# Fitting a helical minibinder to a Spo0A domain

A surface that mixes hydrophobic side chains with charged residues and exposed loop backbone sets a binder two tasks: it must cover the nonpolar groups closely, and it must replace the hydrogen bonds that polar groups lose when water is displaced. Our target, a sporulation initiation factor Spo0A C-terminal domain-containing protein from Blautia massiliensis, presents such a surface. Every structure and binding outcome here is computed, and none comes from experiment.

Target sequence: MRKSVGKILRKCHLNSKYKGYLYIQDSVDIIISCIENDKTTYITKDIYPVIAHRYNSTISSVEASIRHTIYRCWDGNKSYVCEILGYDASKCPSNAEFLNALALYSNYDD

Starting binder, 90 residues: MSKSEKEFEELIKLKLSYVRFANRLSKKSSKSISELRAGIQAILQAVFGLKRFAKREKLSPAERREIRRIVRMARRVFRRLDRLLQELSQ

In silico complex, binder last:
């Protein structure tokens, strides 16, 4: 059974009152939906514009909010971020690195 | 060979080719951020395609074991590519 992205982010002390929390959840859904339709996913073409439109925001604001939220996860629970990534990262992952890893991690059955 | 078994074999061949492509990229001496991203996308497409097929179809225990084996291999390649991307991206 797939792990909930929401449950994963709550382990990083986040909740739905944070814009970045909502954006990351939606980003993972877009990644999975694109894959299920045999489409390549480009973060700047396929994720940020969709989220910016959905939340009546800008692409740059969406990018920054996701970036900031990932930094918070990294600062607050680095070991769990490394578990999501699957390796002992030396620095905070980029948005793309984290979102792709999270998509795969959230789809892990056992 | 039944229709389901033929579809399984064709799917395995296709998704394994994605994993092999990504694995070759991970081992190149000179690779770009764009190439690493393509490899990561190929891995994601392989894993989710196999899992979707396994949910949709009634598979034998042997077929399910083969899918799990390929998914484990794909996850190892994914982790290597993602680490390389982090190292390249500063």
């Amino acid at each position: 059974m797939r792990k909930s992205v929401g449950k994963i982010l709550r382990k990083c002390h986040l909740n739905s009152k944070y814009k970045g929390y909502l954006y990351i959840q939606d980003s993972v859904d877009i990644i999975i939906s694109c894959i299920e339709n045999d489409k390549t996913t480009y973060i700047t073409k396929d994720i940020y514009p969709v989220i910016a439109h959905r939340y009546n925001s800008t692409i740059s604001s969406v990018e920054a909010s996701i970036r900031h939220t990932i930094y918070r996860c990294w600062d607050g629970n680095k070991s769990y971020v490394c578990e999501i990534l699957g390796y002992d990262a030396s620095k905070c992952p980029s948005n793309a690195e984290f979102l792709n890893a999270l998509a795969l991690y959230s789809n892990y059955d056992d | 060979m039944s229709k389901s078994e033929k579809e399984f074999e064709e799917l395995i061949k296709l998704k394994l080719s994605y994993v092999r492509f990504a694995n070759r990229l991970s081992k190149k001496s000179s690779k770009s951020i764009s190439e690493l991203r393509a490899g990561i996308q190929a891995i994601l497409q392989a894993v989710f395609g196999l899992k979707r097929f396994a949910k949709r179809e009634k598979l034998s225990p042997a077929e399910r074991r083969e899918i799990r084996r390929i998914v484990r291999m794909a996850r190892r390649v994914f982790r290597r590519l993602d680490r390389l991307l982090q190292e390249l991206s500063q």

Initially, binder helix 2 lies against target I32, I35 and L104, while helix 3 runs toward the target loop bearing Y87 and K91. Each design is compared with the template, the best binder so far. Mutations always refer to the binder.

## Design 1: K15R, R75Y, Q86W

This mutant is classified as affinity-reducing in the prediction. No reliable complex emerges, so the new contacts are unknown. In the template, binder K15 has no steady partner, R75 touches target Y108, and Q86 hydrogen-bonds to target K91 and E97. Tryptophan might crowd that loop, but the mutations cannot be separated. The template stays.

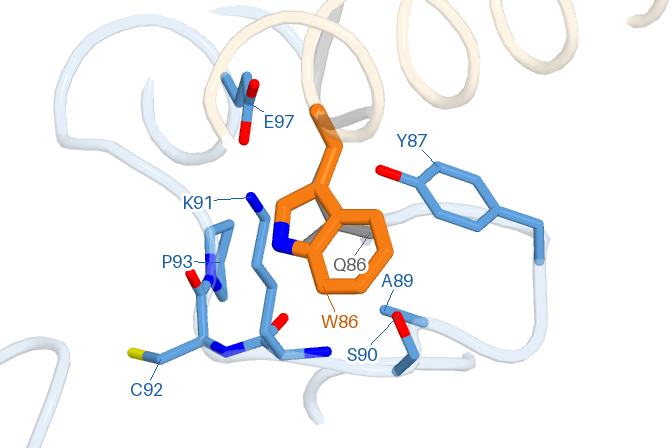
Q86W, overlaid on the template's pose near target Y87, K91 and E97, with the old side chain gray, the new orange and target residues blue. Dashes in these pictures mark polar contacts in a single prediction; the text goes by what most predictions agree on, which may be fewer bonds.

## Design 2: L14K, R83K, Q86H

Once these mutations are introduced, the modelled interaction strengthens greatly. In helix 3, H86 retains glutamine's neighbors, adds target A89 and gains a hydrogen bond to the E97 side chain. A compact ring that both stacks and hydrogen-bonds plausibly suits this loop. Binder K83 still touches target Y87 but loses arginine's bond to the D88 backbone, and position 14 remains without a partner. This design becomes the template.

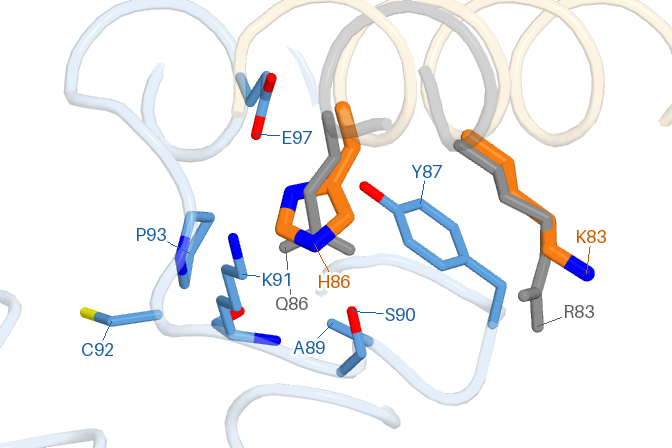
Q86H and R83K beside target Y87, A89, K91 and E97.

## Design 3: Q45K, R52K, Q90N

This variant is predicted to bind better. In helix 2, Q45 touches only target I35, whereas lysine also reaches D38 and hydrogen-bonds to T40. Binder K52 trades a bond to the target's E36 backbone for one to N37, while terminal N90 only grazes target K91. Binder K14 and K15 now form salt bridges with D38, suggesting that positive charge suits this acidic edge. All three mutations carry forward.

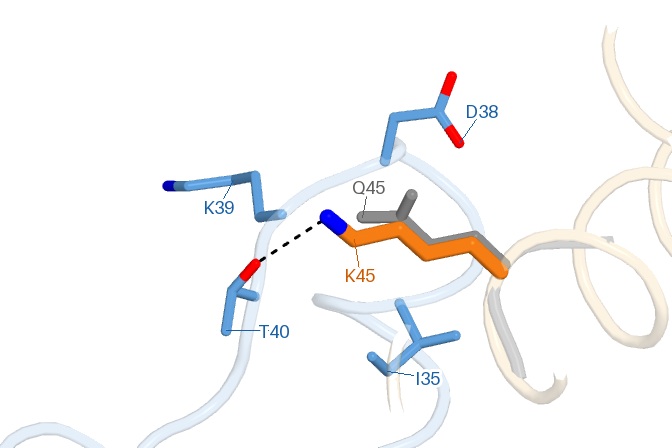
Q45K beside target I35, D38 and T40.

## Design 4: F48Y, K52S, R79N

All told, this variant is expected to bind much more weakly. Binder F48 sits among target I32, I35, E36, A103, L104 and N107. Tyrosine adds hydrogen bonds to A103 and S106 but loses E36 and L104. Serine at 52 gives up E36 and N37, while N79 gains a bond to the target's G86 backbone. The new bonds apparently cannot repay the losses, and the template stands.

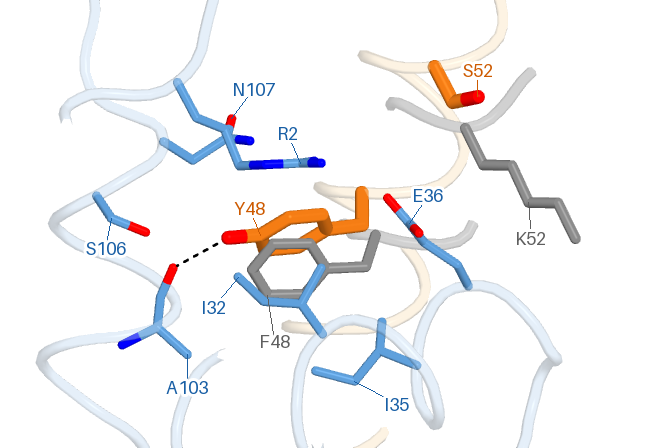
F48Y and K52S near target I32, I35, E36, A103 and S106.

## Design 5: Y18N, K83R, S89T

These mutations severely compromise predicted affinity. In helix 1, the shorter asparagine loses tyrosine's contact with target D38. Binder R83 touches target Y87 as lysine does, and T89 only brushes target E97. Binder F48 also slips off target L104. The lost contacts may matter, though they seem modest for so large a decline. We keep the template.

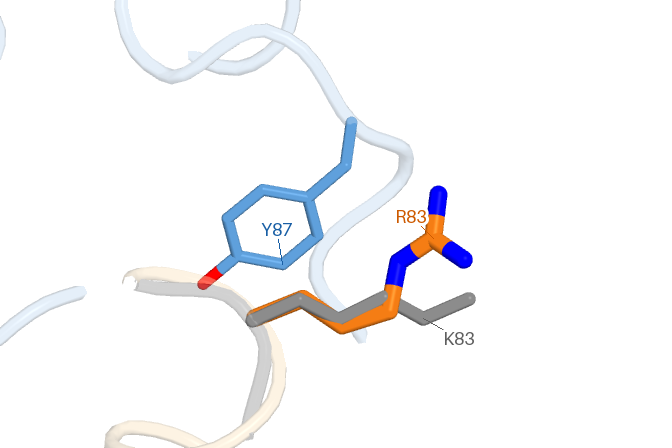
K83R beside target Y87.

## Design 6: K15F, L44Y

The prediction classes this mutant as strongly affinity-reducing, and it yields no dependable bound structure. Phenylalanine cannot reproduce the salt bridge from binder K15 to target D38. Binder L44 nestles between target I35, N100 and L104, where a larger, hydroxyl-bearing ring may not fit. Neither mutation is kept.

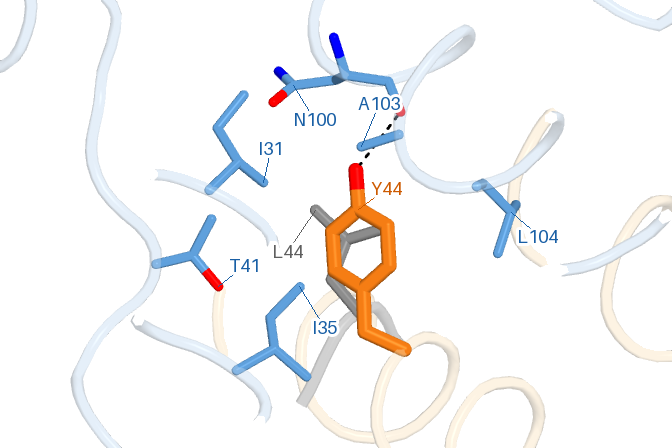
L44Y among target I35, N100, A103 and L104.

## Design 7: R75Y, R79I

With this pair in helix 3, the computed interaction strengthens. Y75 keeps arginine's contact with target Y108 and adds L104, while I79 extends from target G86 to Y87. Less polar side chains probably cover this hydrophobic stretch better. R75Y also appears in design 1, a reminder that a losing combination does not condemn each member. This becomes the template.

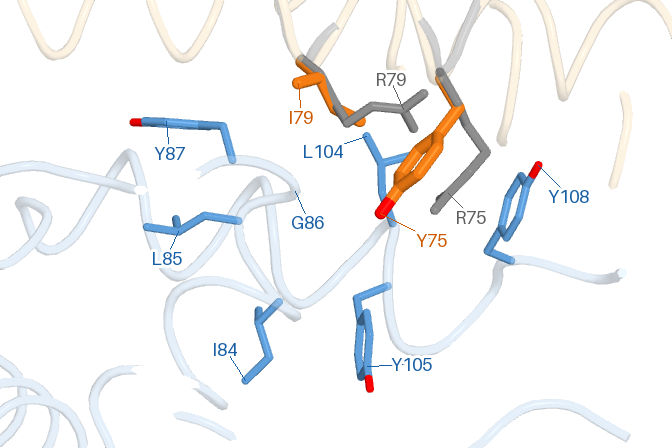
R75Y and R79I near target G86, Y87, L104 and Y108.

## Design 8: K45Q, F48L, V77I

This variant is modelled to bind far worse. Glutamine at 45 retains target I35 but loses D38 and T40. Leucine at 48 holds only I35 and N107 from phenylalanine's broad footprint, and position 77 has no steady partner either way. Hydrogen bonds from binder Y18 to target D38 and binder K52 to target N37 also vanish. The template is unchanged.

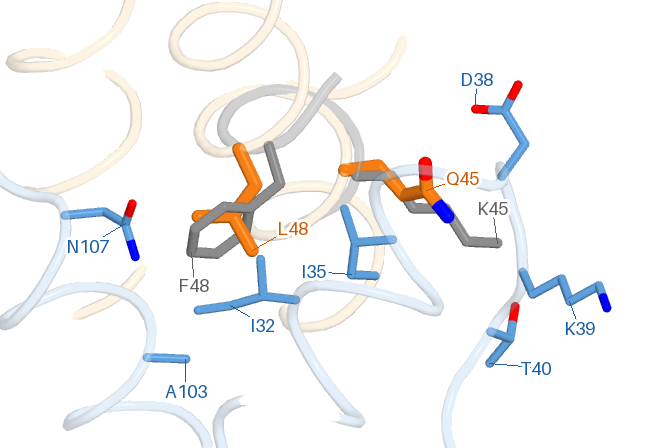
F48L and K45Q near target I32, I35, D38, T40 and N107.

## Design 9: K45L, F48L

Overall, predicted binding is much weaker. Binder L45 touches target I35 and D38, but has neither a charge nor a donor for T40. Binder L48 retains target I32, I35 and N107 while losing E36, A103 and L104. Leucine appears to be an incomplete substitute at both positions, so the template remains.

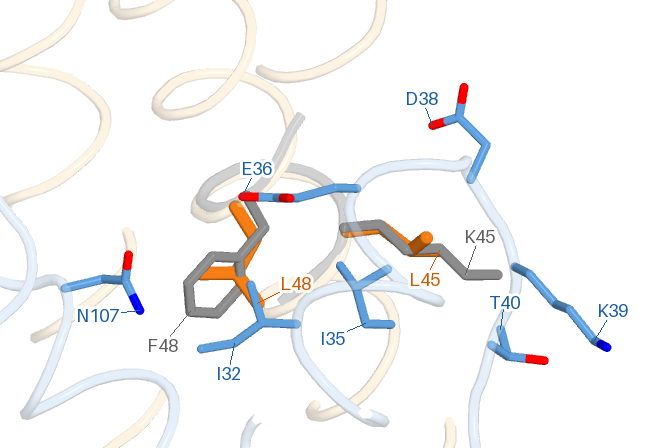
F48L and K45L near target I32, I35, D38, T40 and N107.

## Design 10: K14I, F48K, K83L

These mutations sharply lower expected affinity, and the binder finds no trustworthy placement. Isoleucine at 14 removes a salt bridge partner for target D38, and leucine replaces the lysine beside target Y87. F48K would put a charge into a largely nonpolar pocket, probably at a high cost in lost hydration. All three are discarded.

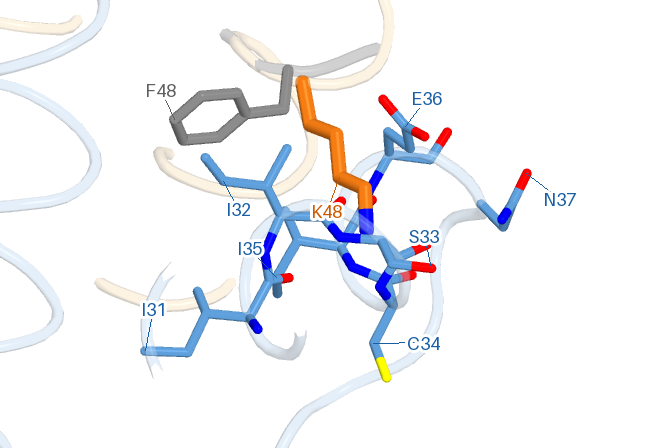
F48K, overlaid on the template's pose, near target I32, I35 and E36.

## Design 11: Y18S, V47D, K83Y

This mutant is computed to be strongly affinity-reducing, with an uncertain binding arrangement. Serine at 18 is probably too short to reach target D38, and tyrosine at 83 adds bulk beside target Y87. V47D sets a carboxylate where valine meets target L104, a likely mismatch. We retain the template.

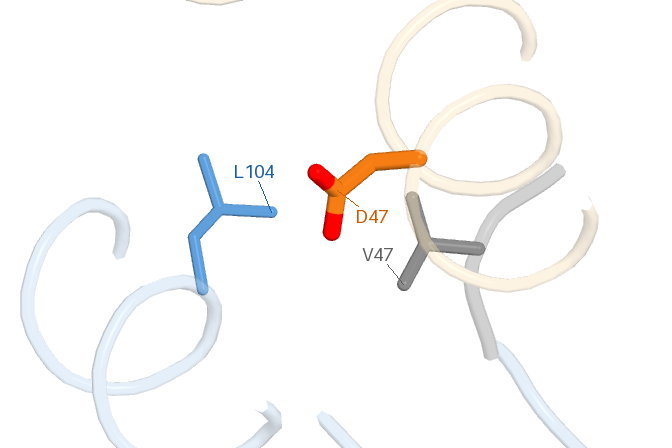
V47D beside target L104.

## Design 12: K55R, D82N

Once both mutations are in place, the predicted interaction strengthens. Binder D82 lies close to target E97, like charge against like. Neutral asparagine removes that repulsion, contacts target Y87 and E97, and hydrogen-bonds to both. In helix 2, R55 forms a salt bridge with target E36, which K55 does not steadily reach. Both changes plausibly help, although binder I79 loses Y87. This is the new template.

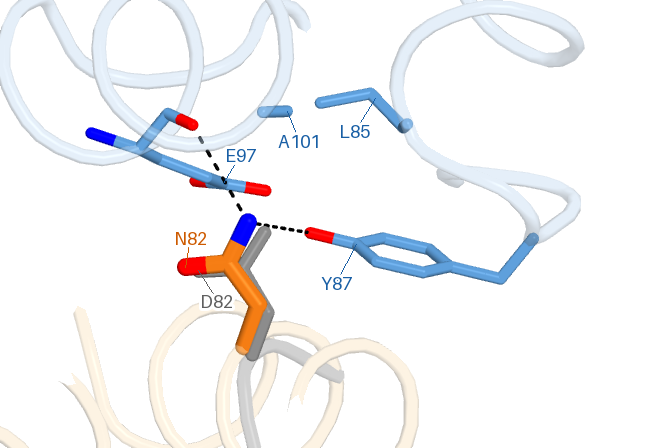
D82N among target L85, Y87, E97 and A101.

## Design 13: K45E, R55S, I79K

This variant is expected to bind far worse. Binder E45 keeps only target I35, S55 loses the bridge to target E36, and K79 touches target G86 as isoleucine does. Binder K14, K15 and Y18 all lose their bonds to target D38. Reversing the charge at 45 may repel that aspartate, and new hydrogen bonds elsewhere do not compensate. The template stays.

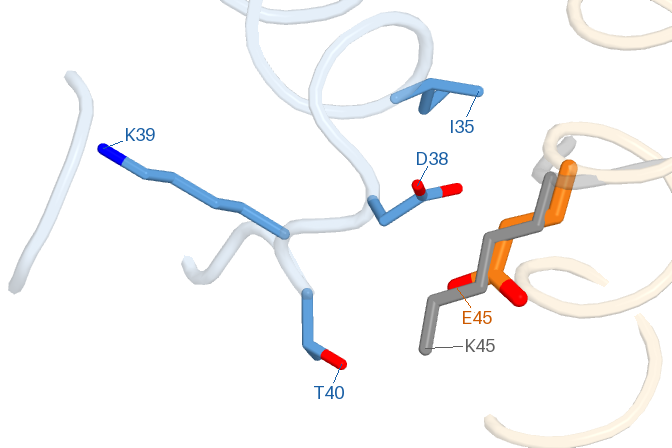
K45E beside target I35, D38 and T40.

## Design 14: L44M, H86W

On balance, modelled binding is weaker. Binder M44 keeps leucine's neighbors. Binder W86 adds target S90 and backbone hydrogen bonds, but loses histidine's bond to the E97 side chain. Binder N82 also loses its bonds to target Y87, as does Y18 to target D38. The larger ring may disturb the polar network around the loop. Neither mutation carries forward.

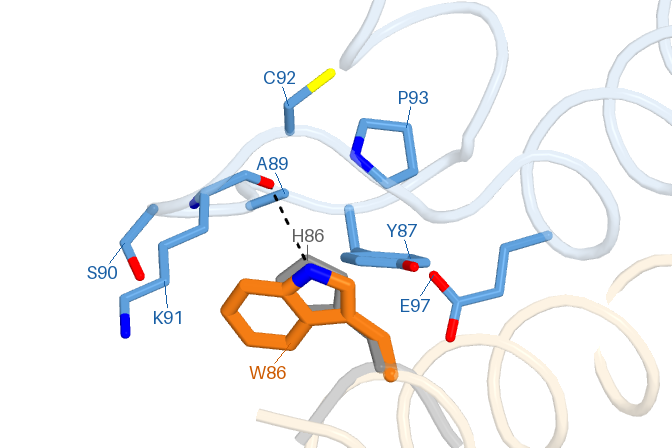
H86W beside target Y87, S90, K91 and E97.

## Design 15: F48L, H86W

This pair greatly compromises predicted affinity. Binder L48 loses target A103 and L104, W86 touches only target K91 and E97, and the bonds from binder N82 and Y18 to target Y87 and D38 break again. The steeper decline than in design 14 suggests a cost for F48L, though the designs also differ at position 44. The template holds.

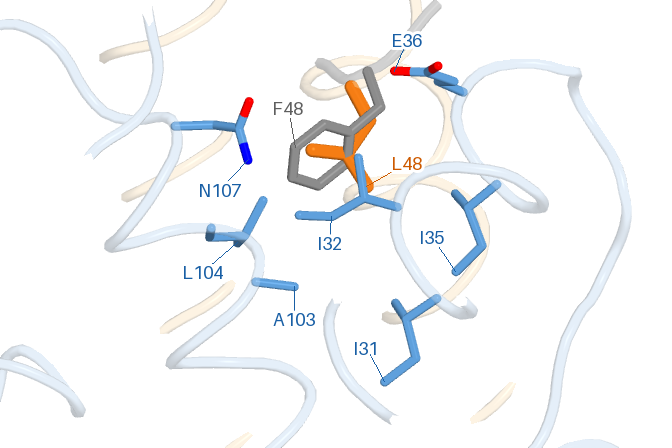
F48L among target I32, I35, A103, L104 and N107.

## Design 16: L44I, N82W, S89K

The prediction marks this mutant as strongly affinity-reducing and gives no credible complex. Isoleucine shifts the branch point of the side chain facing target I35 and L104. Tryptophan probably cannot reproduce the close bonding of binder N82 to target Y87 and E97, and K89 brings positive charge near target K91. The template is retained.

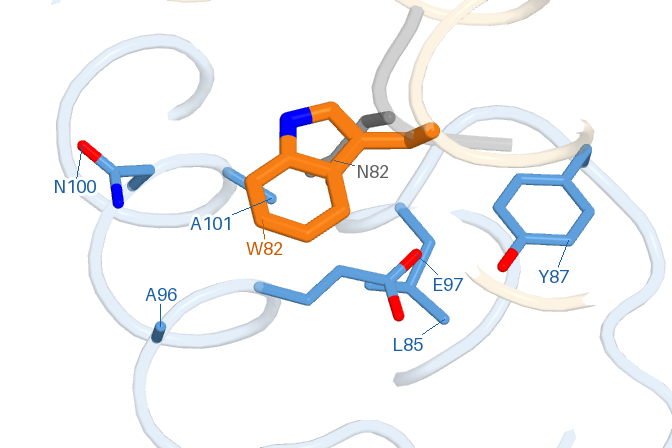
N82W among target L85, Y87, E97 and N100.

## What this target wants from a binder

Design 12 is the best overall, with a confidently modelled interface and far better predicted binding than the start.

Final sequence: MSKSEKEFEELIKKKLSYVRFANRLSKKSSKSISELRAGIQAILKAVFGLKKFARREKLSPAERREIRRIVRMAYRVFIRLNKLLHELSN

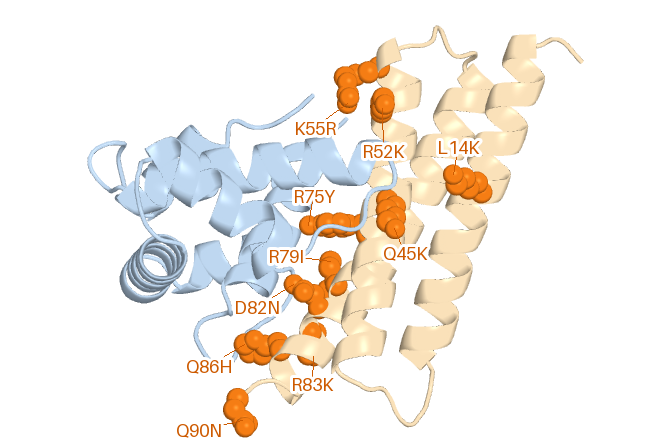
The final complex, with the target pale blue, the binder pale orange and side chains that differ from the start as orange spheres.

Because mutations come in groups, preferences at single positions are inferences. The predictions favor a hydrophobic center: binder L44, V47, F48, Y75 and F78 all meet target L104, with F48 also covering I32 and I35. Isoleucine at 79 rests against target G86.

Along the target's acidic edge, they favor positive charges and hydrogen-bond donors: binder K14, K15, Y18 and K45 around D38 and T40, and K52 and R55 at E36 and N37. Near target Y87 and E97, they favor compact polar side chains, asparagine at 82 and histidine at 86, with K83 alongside.

They disfavor charges in the hydrophobic center, replacements for L44 or F48, acidic residues at 45 or 82, and tryptophan at 82 or 86.